# Mutating a nanobody against ribosomal protein uL6

The target, a bacterial protein containing the alpha-beta domain of large ribosomal subunit protein uL6: MSKIGKRPIKLVQDVKVAFNNRVLEVKGPKGSLSSRHIGIDLVIDNETLSVIPSNEGSTKTALIGTTWKLINNMIHGVSQGFQKQLNLVGVGF

The starting nanobody: DVQLVESGGGSVQAGGSLRLSCAASGKTFRIKTMGWFRQAPGKEREGVAAGLVNDDLTYYADSVKGRFTVSLDNAENTVYLQMNSLKPEDTALYYCAADRFYIVGSLRVEDFDYWGQGTQVTVSS

Predicted structure:
Amino acid sequence: MSKIGKRPIKLVQDVKVAFNNRVLEVKGPKGSLSSRHIGIDLVIDNETLSVIPSNEGSTKTALIGTTWKLINNMIHGVSQGFQKQLNLVGVGF
Amino acid sequence: DVQLVESGGGSVQAGGSLRLSCAASGKTFRIKTMGWFRQAPGKEREGVAAGLVNDDLTYYADSVKGRFTVSLDNAENTVYLQMNSLKPEDTALYYCAADRFYIVGSLRVEDFDYWGQGTQVTVSS
Repeated sequence: MSKIGKRPIKLVQDVKVAFNNRVLEVKGPKGSLSSRHIGIDLVIDNETLSVIPSNEGSTKTALIGTTWKLINNMIHGVSQGFQKQLNLVGVGF
Repeated sequence: DVQLVESGGGSVQAGGSLRLSCAASGKTFRIKTMGWFRQAPGKEREGVAAGLVNDDLTYYADSVKGRFTVSLDNAENTVYLQMNSLKPEDTALYYCAADRFYIVGSLRVEDFDYWGQGTQVTVSS
């Protein structure tokens, strides 16, 4: 059984990433986002990005999952944008 | 900052082979992706091949798959392009490019920040 936080995040072609000094940077057509991540490490392998526990101290399972969801959302946000637009077209226009 | 110098260009008959090299110097520890682009006369610059530093991932334009191989020597900060089965359509100025981000699969010019001056490859029929 897979937990979302344990699956590698697939990197899409129009997004580029860097992780340096605990800061993740993601850039894509819709903009750039960055976030600081302590207590985890990021591994880029092939076309995927994995969230793994840090070697320094204990890492809670919840932190892995939360970090995974944040990064996945950052990648989608800079690629395709966030789907939070209100429908401005009312009935009868 | 980062400087890229290409070498290995020249003239060759169709069906022949050439190997291009690109050496990086300066702040090379920042480079995460290296690759090759080309520009034929009257055409836009197009991506050819790229790879990730310290990773096995390489990727290619469809027009060169199976004929060209990109490889990286991370100890020497050098990227190579082995070009086999060359065609007259491969005639172009070949540029080395690099970027400080991991670029997975994209061969777009705007995704690469560092560029060499280019080396000419001419393939005669």

Both chains are numbered sequentially, without an antibody scheme. The target site spans strands and loops, mixing nonpolar residues (Leu11, Val17, Ala18, Ile44) with acidic ones (Asp14, Glu25, Asp45, Glu47) and basic ones (Lys16, Lys27). The binder meets it with its CDR2 and CDR3 loops.

Every structure and effect here is computed rather than measured. Each trial is compared with the parent sequence, the best design so far, which changes only when a mutant is carried forward.

## Trial 1

Problem: Will R108A let the binder engage the target more strongly?

Solution: No, less strongly, the prediction says. Arg108 in CDR3 only grazes target Asp14, and the mutant cannot be placed reliably, so contacts leave the loss largely unexplained.

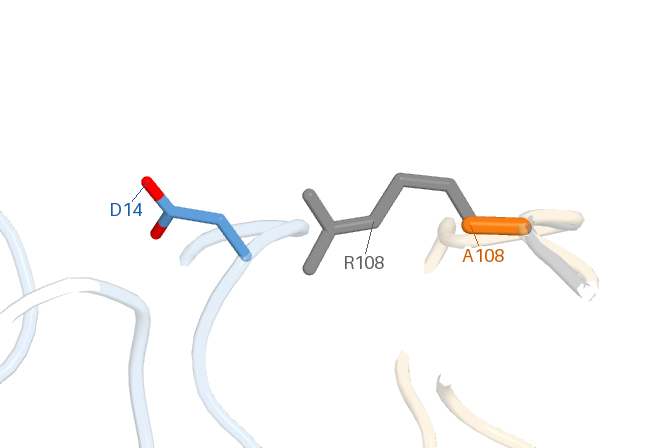
R108A is overlaid on the parent's pose, with the old side chain gray, the new one orange and target Asp14 blue. These views use one predicted model apiece and draw its polar contacts as dashes; some don't hold up in repeat predictions, and the text doesn't count them.

## Trial 2

Problem: Will the target be bound less tightly after I103V?

Solution: Yes, less tightly, as modelled. Ile103 in CDR3 rests against target Lys16. Valine is one carbon smaller and may cover the lysine's hydrocarbon stem less well, though the mutant's pose is uncertain.

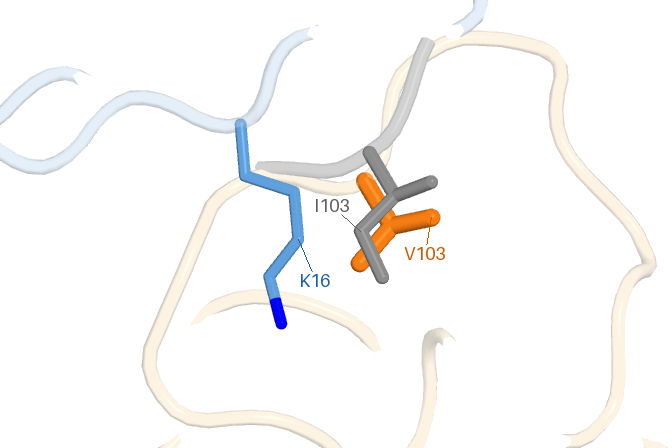
I103V is shown beside target Lys16.

## Trial 3

Problem: Is L57R with G105K an improvement or a regression?

Solution: A predicted regression. Leu57 in CDR2 lies against target Asn46 and Glu47, while Gly105 in CDR3 brushes target Gln13. Positive charges might seem suited to the nearby acids, but no dependable complex emerges, and neither mutation can be blamed alone.

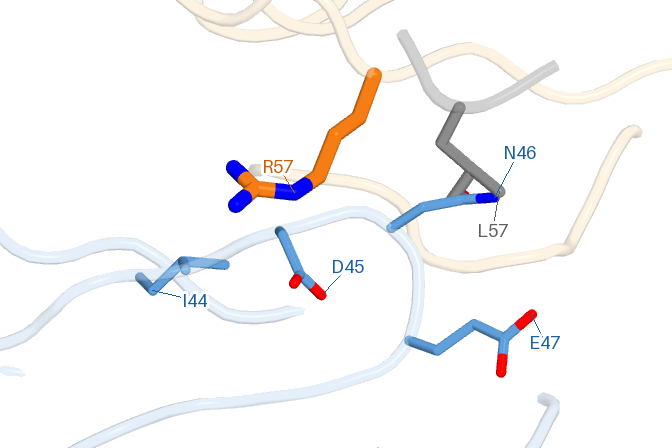
L57R is shown with target Ile44, Asp45, Asn46 and Glu47.

## Trial 4

Problem: Suppose L52I and V104A are introduced. What happens to binding?

Solution: Predicted binding decreases. Leu52 in CDR2 has no consistent target contact, whereas Val104 in CDR3 nestles against target Leu11 and Glu47. Alanine plausibly gives up that packing, but the mutations are not separated and the new pose is unreliable.

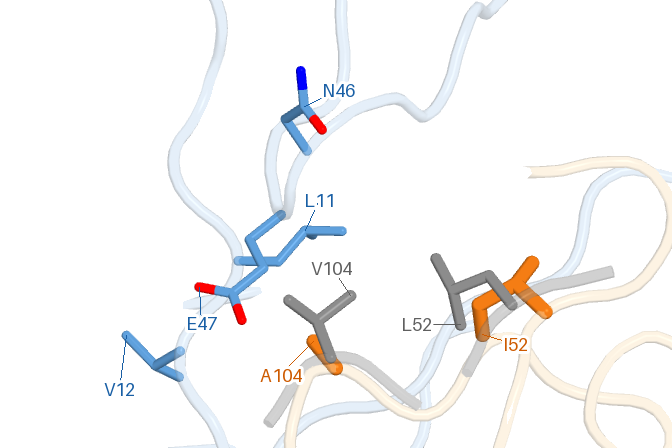
V104A and L52I are shown with target Leu11, Val12, Asn46 and Glu47.

## Trial 5

Problem: In what direction, if any, would G105N with D111Y move binding?

Solution: Upward, by prediction, and both CDR3 mutations are carried forward. Where glycine skims target Gln13, Asn105 hydrogen-bonds to target Glu47. Tyr111 keeps the aspartate's backbone hydrogen bond to target Lys16, adds packing against target Asp14 and Lys16, and bonds to the Asp14 backbone. Binder Ser106 also gains packing and a hydrogen bond with Asp14. An aromatic ring may suit that acidic neighbour better than another acid, though this trial cannot divide the credit.

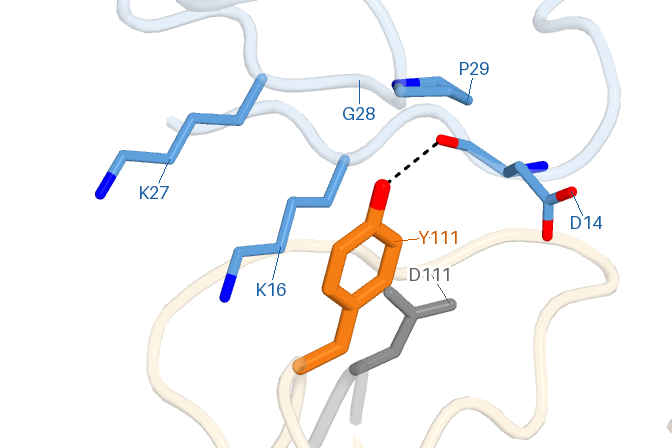
D111Y is shown with target Asp14, Lys16 and Pro29.

## Trial 6

Problem: Will D55S let the binder engage the target more strongly?

Solution: Yes, more strongly, as computed, and it joins the parent sequence. Asp55 in CDR2 sits near the like charge of target Asp45. Neutral serine hydrogen-bonds to the backbone and side chain of target Asn46, and probably helps by relieving repulsion.

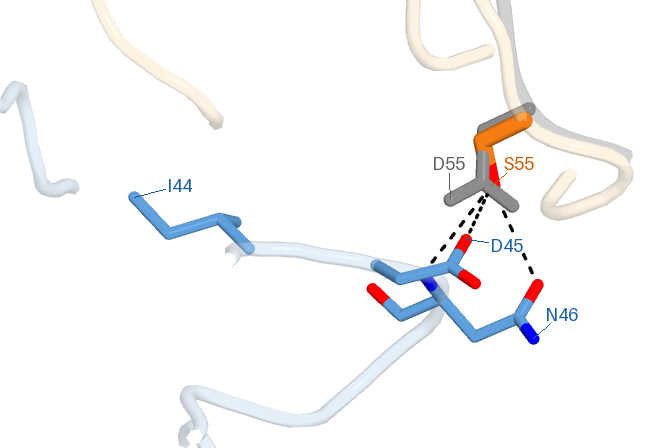
D55S is shown with target Ile44, Asp45 and Asn46.

## Trial 7

Problem: Will the target be bound less tightly after F29S?

Solution: Yes, looser binding is predicted. Neither residue at this CDR1 position touches the target consistently, so the contacts offer no explanation.

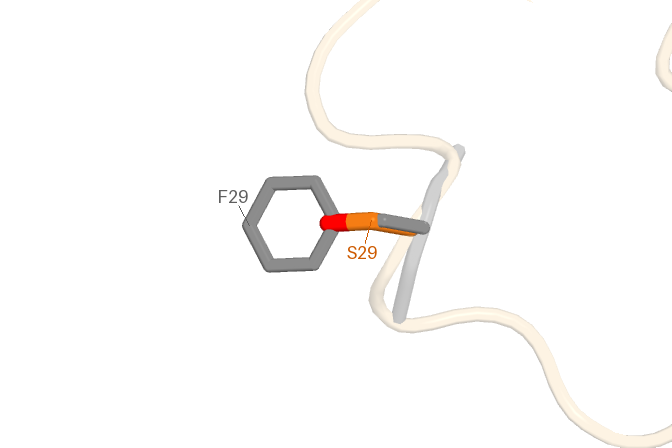
F29S is shown with no target residue close enough to draw.

## Trial 8

Problem: Is L57M an improvement or a regression over the parent sequence?

Solution: A regression in modelled binding. Leu57 touches target Asn46 and Glu47; methionine keeps only Glu47, although binder Asn105 gains packing with target Gln13. Branched leucine may fit this loop better than a flexible, unbranched chain.

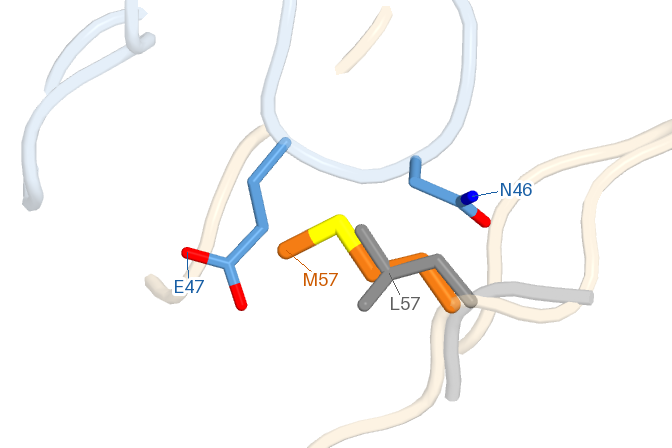
L57M is shown beside target Asn46 and Glu47.

## Trial 9

Problem: What happens to binding when D99Q is introduced?

Solution: Predicted binding decreases sharply. Asp99 in CDR3 forms a salt bridge with target Lys16. Uncharged glutamine cannot, and the mutant has no trustworthy pose, suggesting that this charge pair anchors the loop.

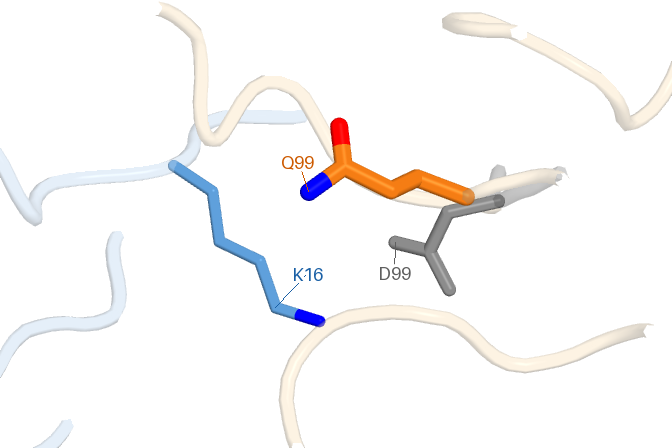
D99Q is overlaid on the parent's pose beside target Lys16.

## Trial 10

Problem: In what direction, if any, would F101Q move binding?

Solution: Steeply downward, by prediction. Phe101 in CDR3 lies across target Lys16, Val17, Ala18, Glu25 and Lys27. Polar glutamine probably cannot replace a flat, nonpolar ring on these strands, and the mutant's placement is unresolved.

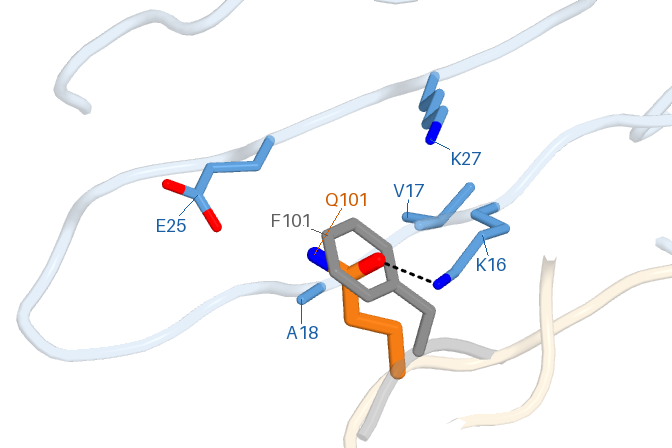
F101Q is shown with target Lys16, Val17, Ala18, Glu25 and Lys27.

## Trial 11

Problem: Will D56N with F101W let the binder engage more strongly?

Solution: No, less strongly, as modelled. Position 56 in CDR2 grazes target Asn46 either way. Trp101 keeps the phenylalanine's contacts and adds target Val26, but binder Arg100 loses its salt bridge to target Glu25, and binder Ser55 a hydrogen bond to Asn46. The larger ring may shift the fit, though its effect is not isolated.

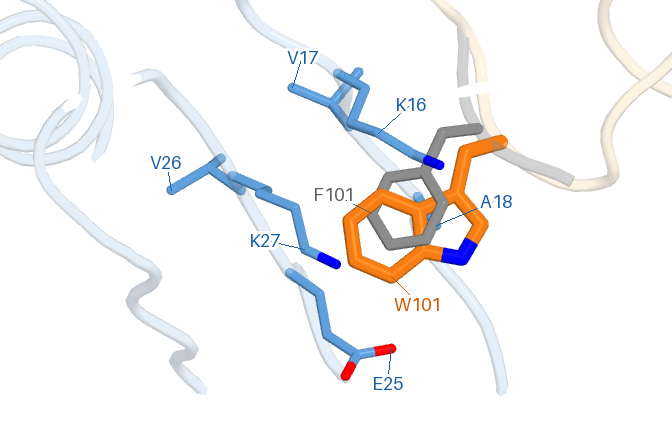
F101W is shown with target Lys16 to Ala18 and Glu25 to Lys27.

## Trial 12

Problem: Will the target be bound less tightly after L52W?

Solution: No, far more tightly, the prediction says, and L52W is carried forward. Leu52 by now touches target Asn46; tryptophan instead spreads over target Ile44, Asp45 and Glu47. Binder Val104 gains packing with target Val12 and backbone-to-backbone hydrogen bonds with target Asp14 and Val15. The broad ring appears to seat both loops better, outweighing a lost hydrogen bond from binder Ser55 to Asn46.

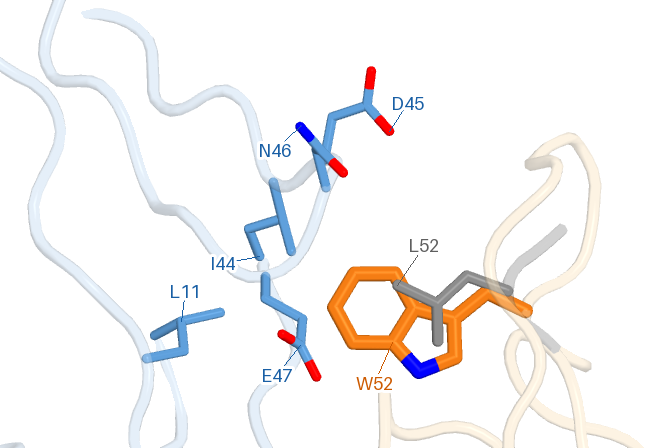
L52W is shown with target Leu11 and Ile44 to Glu47.

## Trial 13

Problem: Is S55K an improvement or a regression?

Solution: Neither; predicted binding is on par, and serine stays. Ser55 now only skims target Asp45, whereas lysine leans on it and hydrogen-bonds to the backbone of target Ile44. Avoiding negative charge here seems to matter more than adding contacts.

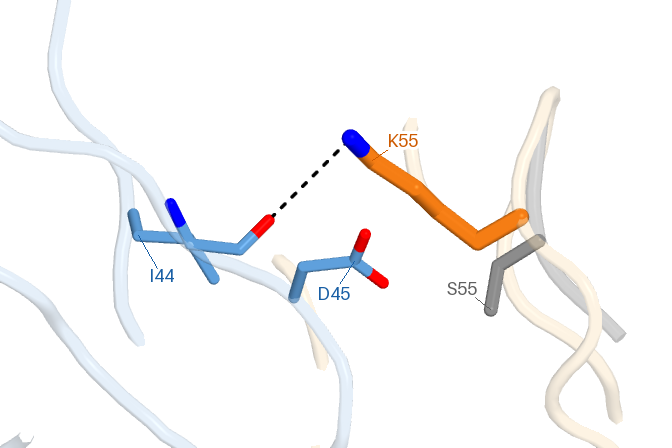
S55K is shown beside target Ile44 and Asp45.

## Trial 14

Problem: Suppose F29S is introduced into the current parent sequence. What happens to binding?

Solution: Computed binding stays put, and Phe29 remains. Again neither residue holds a target contact, leaving the difference from trial 7 unexplained.

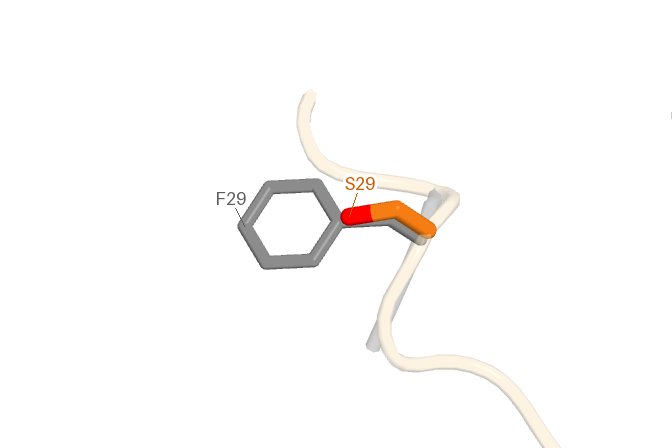
F29S is shown without any target residue in drawing range.

## Trial 15

Problem: In what direction, if any, would F101E with Y111S move binding?

Solution: Far downward, as modelled. Glu101 keeps much of the ring's packing and forms a salt bridge with target Lys27, but sits near the like charge of target Glu25, which loses its bridge to binder Arg100. Ser111 retains only the backbone bond to target Lys16. New hydrogen bonds from binder Ser55 and Asn105 apparently cannot offset losing both rings.

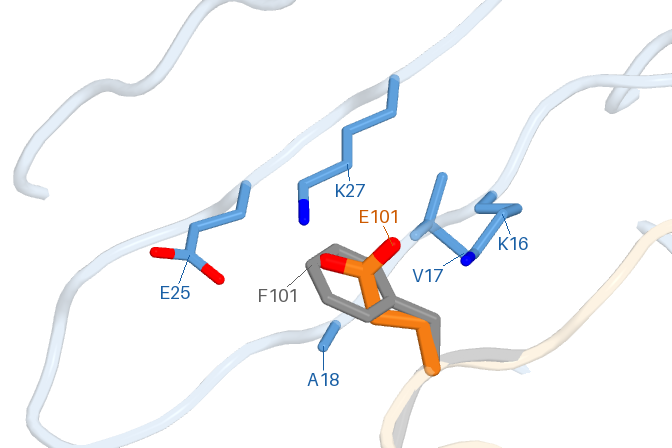
F101E is shown with target Lys16, Ala18, Glu25 and Lys27.

## Trial 16

Problem: Will Y111F let the binder engage the target more strongly?

Solution: No, about as strongly, by prediction, so tyrosine stays. Phenylalanine loses the hydrogen bond to the backbone of target Asp14 but preserves the packing and the backbone bond to target Lys16. The hydroxyl appears dispensable.

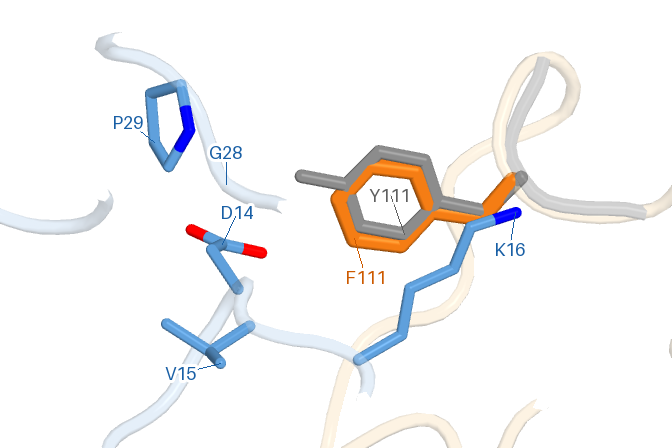
Y111F is shown with target Asp14, Val15 and Lys16.

## Trial 17

Problem: Will the target be bound less tightly after Y111D?

Solution: Yes, less tightly, as computed. Aspartate keeps only the backbone bond to target Lys16, and binder Ser106 lets go of target Asp14, although some contacts form elsewhere. Because binder Asn105 remains, this reversal isolates position 111 and, together with Y111F, points to the ring as the useful feature.

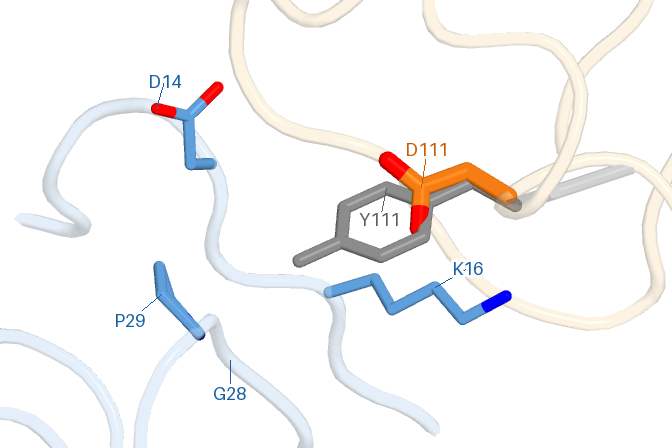
Y111D is shown with target Asp14, Lys16, Gly28 and Pro29.

## Trial 18

Problem: Is D99K with R100Y an improvement or a regression?

Solution: A large predicted regression. These CDR3 mutations remove the salt bridges to target Lys16 and Glu25, respectively, and no credible pose results. Binder Lys99 may also repel Lys16. Given trial 9, losing Asp99 could suffice, so the cost of R100Y is unknown.

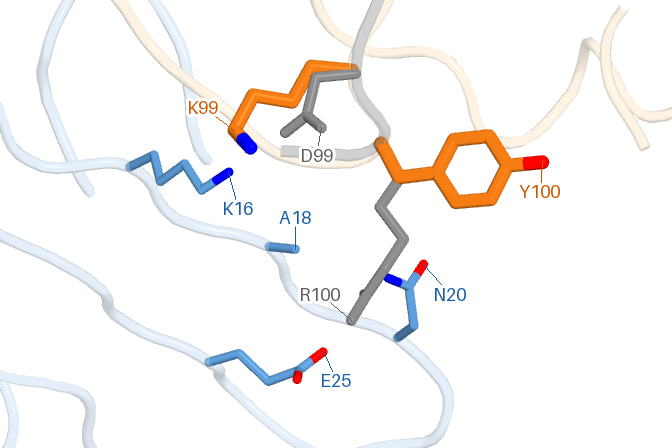
R100Y and D99K are overlaid on the parent's pose with target Lys16, Ala18, Asn20 and Glu25.

## What this target wants

The best design carries L52W, D55S, G105N and D111Y: DVQLVESGGGSVQAGGSLRLSCAASGKTFRIKTMGWFRQAPGKEREGVAAGWVNSDLTYYADSVKGRFTVSLDNAENTVYLQMNSLKPEDTALYYCAADRFYIVNSLRVEYFDYWGQGTQVTVSS

Its interface is modelled with confidence, and its predicted binding is far better than the starting nanobody's.

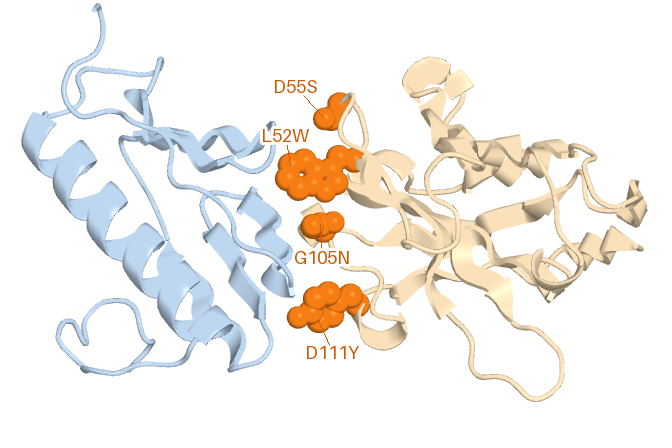
The final complex shows the target in pale blue, the binder in pale orange and the mutated side chains as orange spheres.

The predictions favor a CDR3 built around target Lys16, with an acid at binder position 99, phenylalanine at 101, isoleucine at 103 and an aromatic ring at 111. Binder Tyr102 and Val104 add packing and backbone pairing along the target strand, while Arg100 and Arg108 form salt bridges to target Glu25 and Asp14, respectively. In CDR2, facing target Ile44 to Glu47, they favor tryptophan at 52, a non-acidic residue at 55 and leucine at 57.

They disfavor removing the charge of binder Asp99, making position 101 polar, trimming Ile103 or Arg108, and placing acids beside the target's own. Extra contacts alone are no guarantee of better predicted binding.